# A helical minibinder against a cyclic nucleotide-binding domain

The target was a cyclic nucleotide-binding domain-containing protein from the Terrabacteria group: MKELIALKQVPLFTALTLEQLASVDRLMVTRQYAKGETLFRRGDVGGELYVVVEGDVRVHLDHGGQEVTLVRHRAGSALGEMSVFDEQPRSASAQAMSDTTVRVLRRDRLQAIVHEHPEVMLEFIKNLSQRLRAMDEKLESAAPPASPSGPAGHLPVNGEELTATP

The starting design was a 72-residue minibinder: SDNDDKMIELLIKLIVLLMSLLKLQKKMIQLMAAPDSPEQREKIRIVRIQIAIVKARITEVIEMIEKAMDSN

Folding the sequences together gives this model.
């Protein structure tokens, strides 16, 4: 049950019913990591998607001899979505920050899913397209296109409008 | 079939390109929010070029998808 709840939160699987998610779950394997264990290292061959069911995973890089945290993933979060599609080398390392349970989907199993449930890809494309349109709107709002009025009534300089707090 | 497999590969390629574009747009927003400098303007220029390249590739993949659909 925890596994299906976590899978349902992954954007790639948003369009699937619970029955379909159960079918995906049967194609995945469970892996467990103790606090401090590494899931994968930068430069490793990719091809696996990880869904966190319980615990906490830190994605990090070594920068100038110090580790820099890029993102943390908790239950319901996925990592490796890009590399499972194209098997590119991992761009960062992943480490368990607590006792962590993940479900792992390999690329060959993803191919089976998309053949049986092509709506998965279409819904993900729709989700990405919507996010891209929203981002384009933000970029166009930040760039004054037609009236270079400058300081008359607004200040585009120093990025106050571009850097406006949420 | 082989045609279905090609279509799925094109859709996967499209997903990868869309994810790449979204990352670049987020980077552009962050860069535009930072203080202006010659270094910052060069970073913006590079990301703008990368965005254009990815958009062109997306267009090519969409045309390939449309062509594959018309062949069926």

The site was mostly helical. Binder helix 1 ran from target H115 and M121, across a hydrophobic patch formed by M82, F85, F124, I125 and L128, and on past L132 to M135 and L139. Target R131 and D136 placed charges along this path.

Nothing here was measured; the structures and binding effects are all computational predictions. Every mutation is in the binder, and each variant was made from and compared with the reference, the best design up to that point.

## Along the target helix from I125 to L139

Versus the starting design, L22R/K23A was predicted to bind far worse. No reliable pose emerged. Binder L22 had packed against target R131 and L132, whereas K23 had no consistent partner. I suspect the arginine, which put a positive charge beside target R131 in place of a hydrophobic contact.

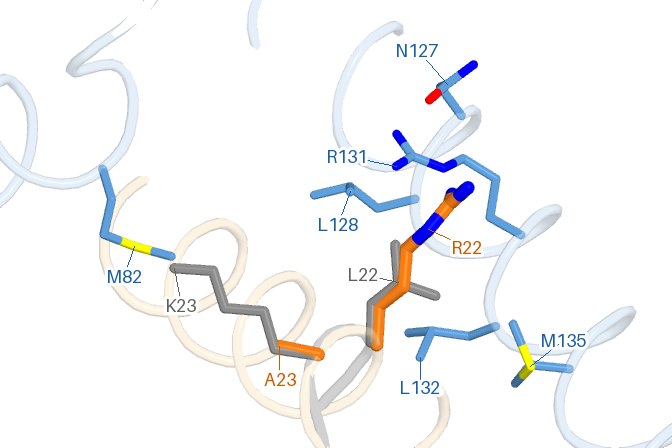
L22R/K23A is overlaid on the earlier pose near target R131 and L132, with old side chains gray, new ones orange and target residues blue. Dashes in these pictures mark polar contacts in a single prediction; a bond that most other predictions lack is treated as absent in the text.

My read on Q25I/I29M was a probable loss in affinity. Binder Q25 had hydrogen-bonded to target D136 and touched M135 and L139; isoleucine, with no polar group, kept only M135. Binder M29 traded target M135 for K138, and binder M32 picked up L139, apparently too little to compensate.

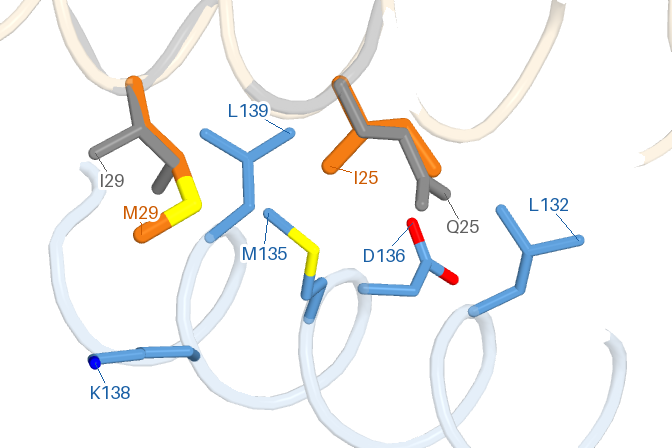
Q25I/I29M is shown near target M135, D136, K138 and L139, with the old binder overlaid on the new pose.

For binding to the target, D5N/I29K was predicted to be neutral. Binder residue 5 only grazed target H115 in either form. K29 kept target L139 but gave up M135, suggesting that this position did not need a hydrophobic side chain.

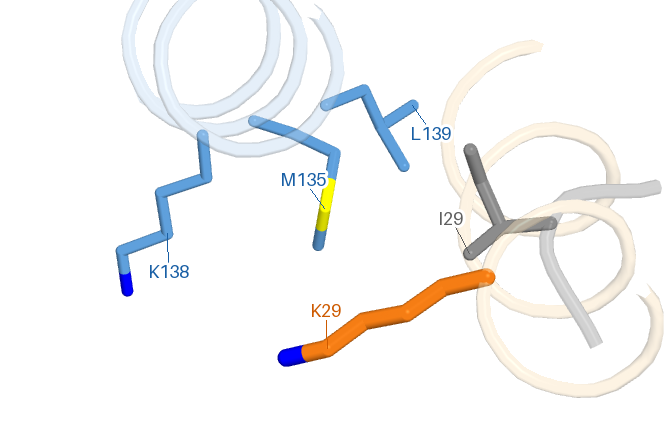
I29K is shown beside target M135, K138 and L139.

Predicted binding rose with L18M/S20K/K26E/I29N, which became the reference. Binder M18 retained the leucine's contacts with target I125, L128 and L132 and added S129. K20 brushed target M82, and N29 kept L139. K26E removed a positive charge near target R131, plausibly relieving repulsion, though its hold on M135 loosened. The pose shifted, bringing binder I15 onto target L128 and binder M19 onto target L12 and E81. No single mutation could be given the credit.

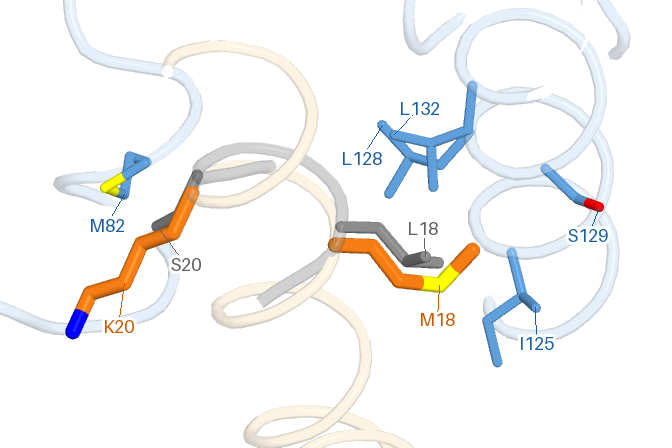
L18M and S20K are shown with target M82, I125, L128, S129 and L132.

Against this reference, L21A/L22Y was predicted to bind far worse. Binder A21 still touched target L132, though with less side chain to bury. Y22 kept target R131 but exchanged L132 for M135, and binder M19 lost target L12. Both mutations probably thinned the packing around target L132.

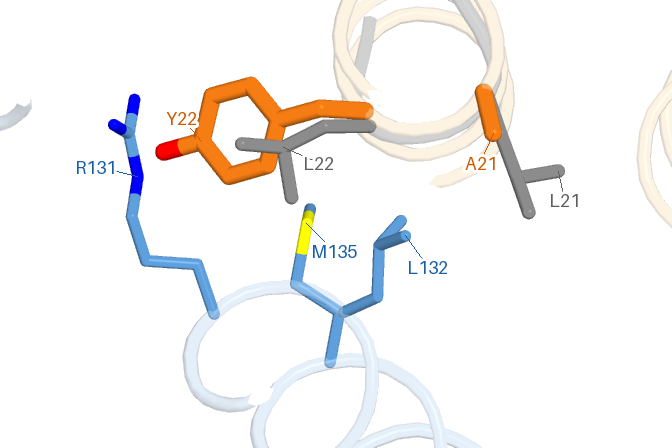
L21A/L22Y is shown against target R131, L132 and M135.

## The patch around target F85 and the helix flanks

I read M19F/Q25K as a probable gain in affinity, and it became the reference. Binder F19 met the same target residues as the methionine (L12, E81, M82, F85 and L128), but a rigid aromatic ring may have filled the space better. K25 kept target M135 and L139 and replaced the hydrogen bond to D136 with a salt bridge. As the pose shifted, binder E26 settled onto target M135 and binder K23 left M82. Either mutation, or both, could explain the result.

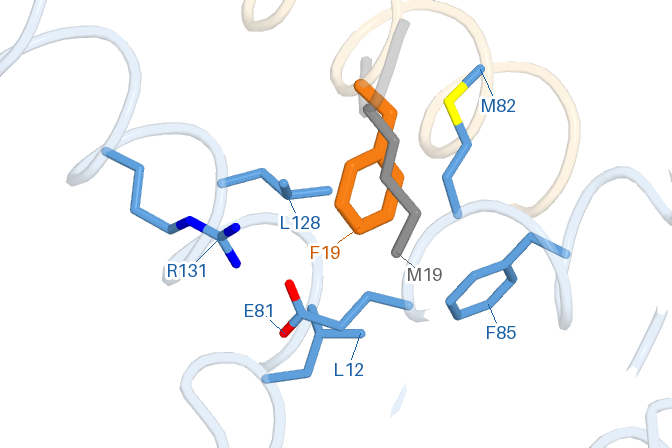
M19F is shown among target L12, E81, M82, F85, L128 and R131.

V16A/E26Q/M28Y/R41M was predicted to be detrimental to binding. Binder A16 stayed on target F85 and D86, and Y28 on L139, but Q26 only skimmed M135. Residue 41, on binder helix 2, stayed clear of the target. The pose moved, and binder L11, K25 and N29 lost their packing on target M121, D136 and K138, respectively. The cost looked spread along the helix.

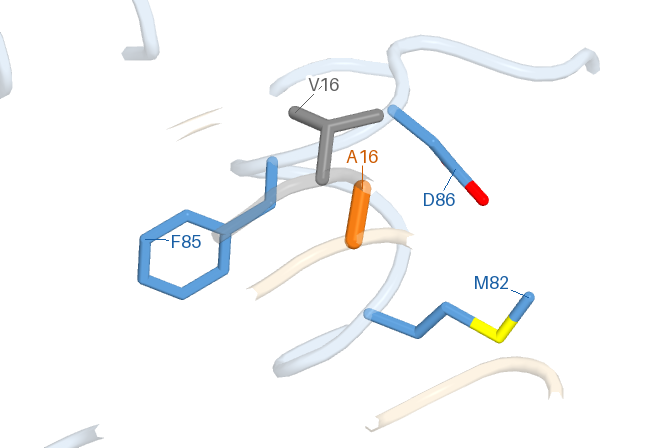
V16A is shown next to target M82, F85 and D86.

Given M28L/A34Q/R41D/K55E, computed binding stayed about level, and the reference was kept. Binder L28 covered target L139 as methionine had, although binder N29 lost K138. The other mutations lay in the binder's loop and helix 2, without lasting target contacts, which probably explains why even charge reversals passed unnoticed.

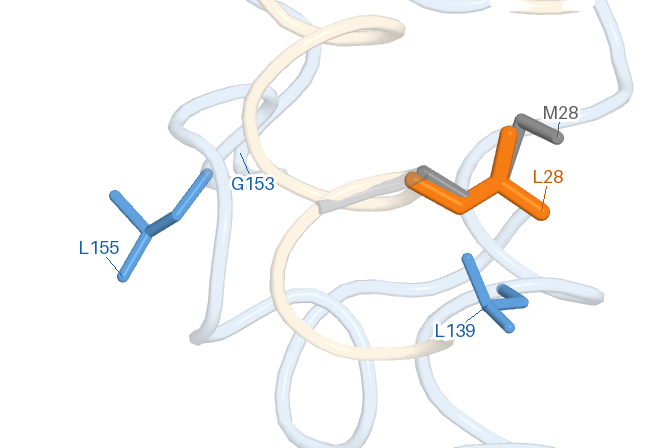
M28L is shown with target L139, G153 and L155.

Versus the reference, F19Y/K25I was expected to bind far worse. Binder Y19 hydrogen-bonded to target E81 but lost L12 and F85, while I25 gave up the D136 salt bridge and L139. In the shifted pose, binder I12 gained target F85, but binder M28 and N29 came away from the target. A new hydrogen bond seemed poor compensation for losses in both regions.

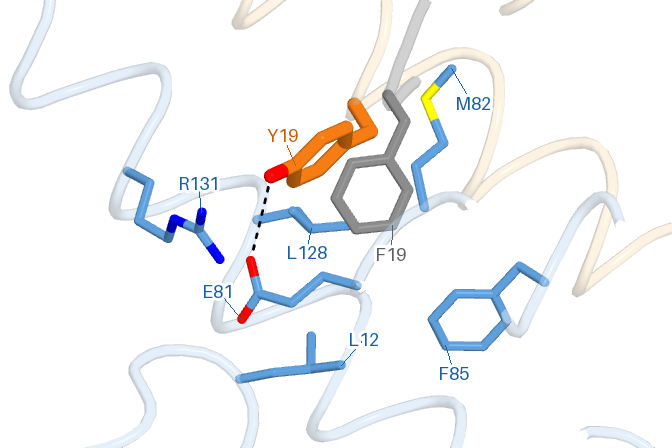
F19Y is shown among target L12, E81, M82, F85, L128 and R131.

My read on I15L/F19K was a probable large loss in affinity. The model found no dependable pose. Binder I15 had nestled among target F85, M121, F124, I125 and L128, with F19 alongside. Burying a lysine in so hydrophobic a patch was the likelier problem, although leucine's different branching could have contributed.

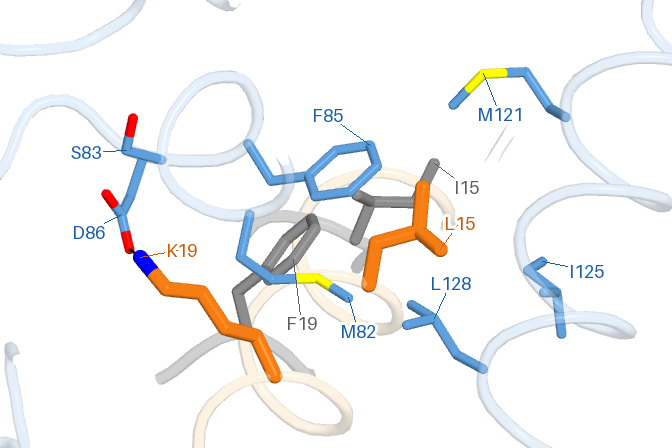
I15L/F19K is shown with target M82, F85, M121, I125 and L128.

For binding, L21Y/M28V/I44H/R48S was predicted to be strongly detrimental. Binder Y21 still touched target L132 and V28 still touched L139, while residues 44 and 48 remained off the interface. The pose shifted and binder M32 lost target A142, but those changes hardly explained so large an effect.

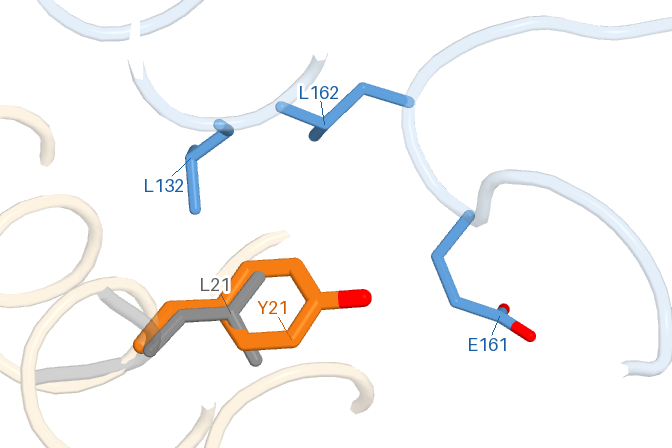
L21Y is shown with target L132, E161 and L162.

Predicted binding dropped with I8L/L11N/F19I/K25Y. Binder L8 moved from target H115 to M121, and N11 from M121 to I125. I19 kept target M82 and L128 and gained F124, but lost L12, E81 and F85. Y25 added target L132 and held D136 through a hydrogen bond instead of a salt bridge. In the altered pose, binder K55 formed its own salt bridge with target D136, while binder E26 and N29 lost their packing. Simply engaging that aspartate was apparently not enough.

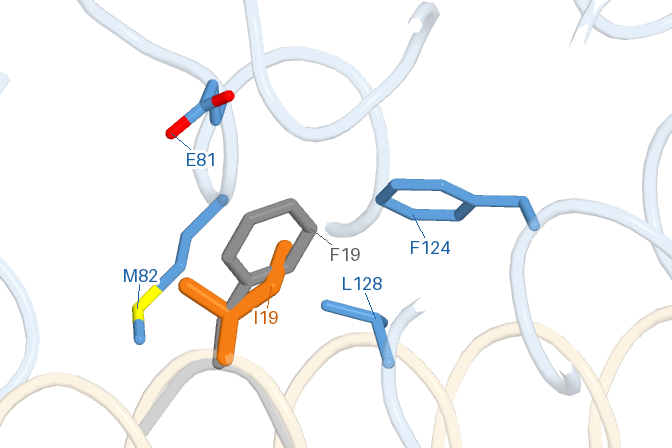
F19I is shown near target E81, M82, F124 and L128, with the old binder overlaid on the new pose.

Compared with the reference, I12E/V16Y/F19H/L22K was predicted to bind far worse. It had no convincing pose. Binder I12 had rested on target M121, V16 on F85 and D86, F19 in the central patch, and L22 on R131 and L132. Making so much of this face polar or charged probably undermined its burial, and K22 again brought a positive charge toward target R131.

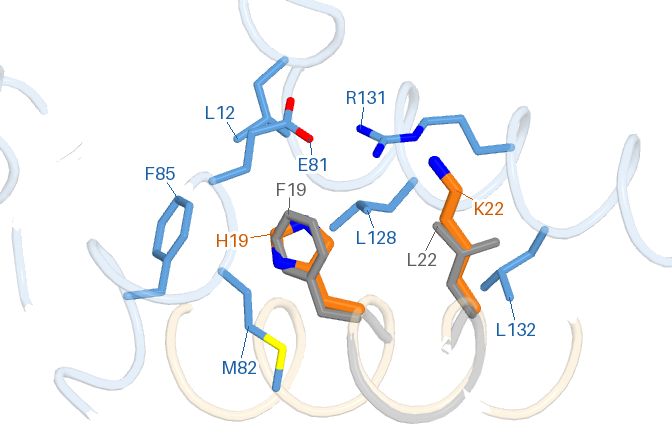
F19H and L22K are overlaid on the earlier pose near target M82, F85, L128, R131 and L132.

## The target L139 end and the central patch

I read E26S/M28K/N29Q/I49Y as probably making no real difference to affinity, and the reference stood. Binder S26 made only glancing contact with target M135. K28 still lay on target L139, presumably through its aliphatic stem, and Q29 kept L139 while swapping K138 for M135. Residue 49 stayed off the target. This end of the interface seemed comfortable with polar side chains.

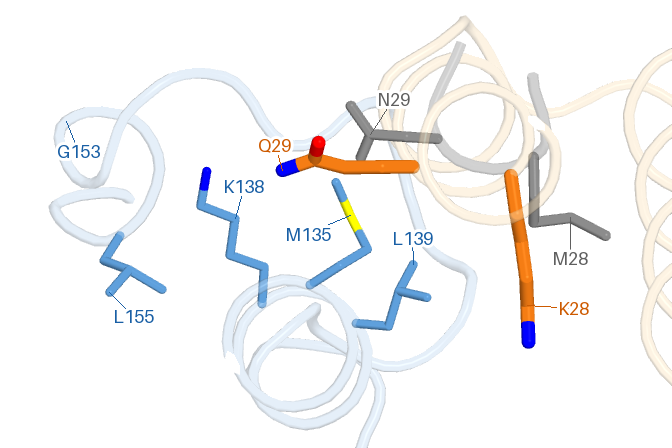
M28K and N29Q are shown near target M135, K138 and L139.

V16R/K23M was computed to be detrimental to binding. Binder R16 replaced valine's packing on target F85 and D86 with a hydrogen bond to the F85 backbone, and M23 lost the lysine's faint contact with M82. The pose shifted and binder F19 lost target E81, F85 and L128, so the long arginine may have unseated the neighboring ring.

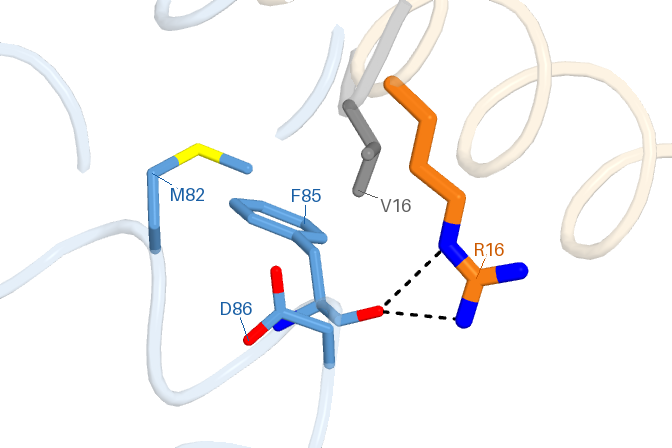
V16R is shown beside target M82, F85 and D86.

Given I15V/F19I/R41E/A52V, predicted binding dropped. Binder V15 no longer reached target F124, and I19 kept M82, F85 and L128 but lost L12 and E81. Residues 41 and 52 had no lasting target contact before or after. The two smaller side chains probably left the central patch underfilled.

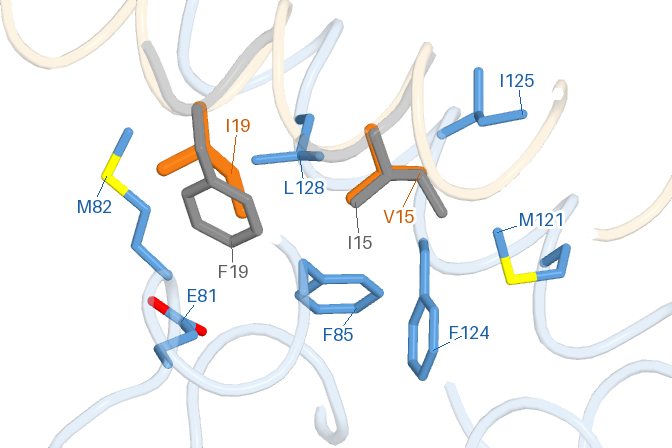
I15V/F19I is shown against target E81, M82, F85, M121, F124, I125 and L128.

Versus the reference, F19V/E26D/R41K/I44L was predicted to bind worse. In a shifted pose, binder V19 retained only target M82 and L128. D26 still packed on target M135, and the helix 2 mutations stayed off the interface. As with isoleucine, the likely explanation was a side chain too short to span what phenylalanine had covered.

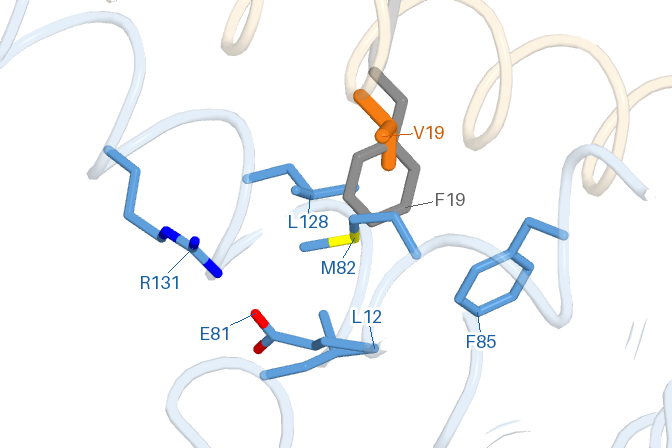
F19V is shown among target L12, E81, M82, F85, L128 and R131.

## What this target wants

The best design overall carried L18M/M19F/S20K/Q25K/K26E/I29N. It had a confidently modelled interface and was predicted to bind far better than the starting design.

Its sequence was: SDNDDKMIELLIKLIVLMFKLLKLKEKMNQLMAAPDSPEQREKIRIVRIQIAIVKARITEVIEMIEKAMDSN

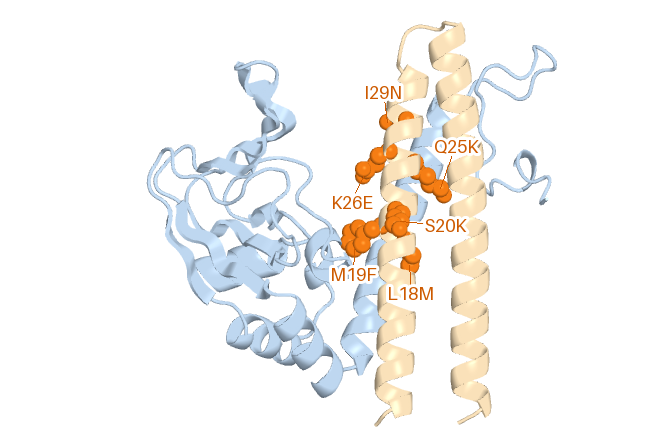
The final complex is shown with the target pale blue, the binder pale orange and the side chains that differ from the start as orange spheres.

Because mutations always came in groups, the preferences at individual positions remain inferences. The predictions favored a continuous hydrophobic face on binder helix 1, with I15 and F19 filling the patch around target F85 and L128, a compact V16 beside them, and M18, L21 and L22 enclosing target L132. Binder I8, L11, I12 and L14 extended that face over target H115, M121 and I125.

Farther along, the predictions favored charge complementarity: binder K25 paired with target D136, and an uncharged or acidic residue 26 near target R131. Binder positions 28 and 29 accepted several side chains, including polar ones, while staying on target L139.

The predictions argued against small, polar or charged replacements for binder F19, tyrosine at 21 or 22, a positive charge at 22, bulky residues at 16, and isoleucine at 25, which could not pair with target D136.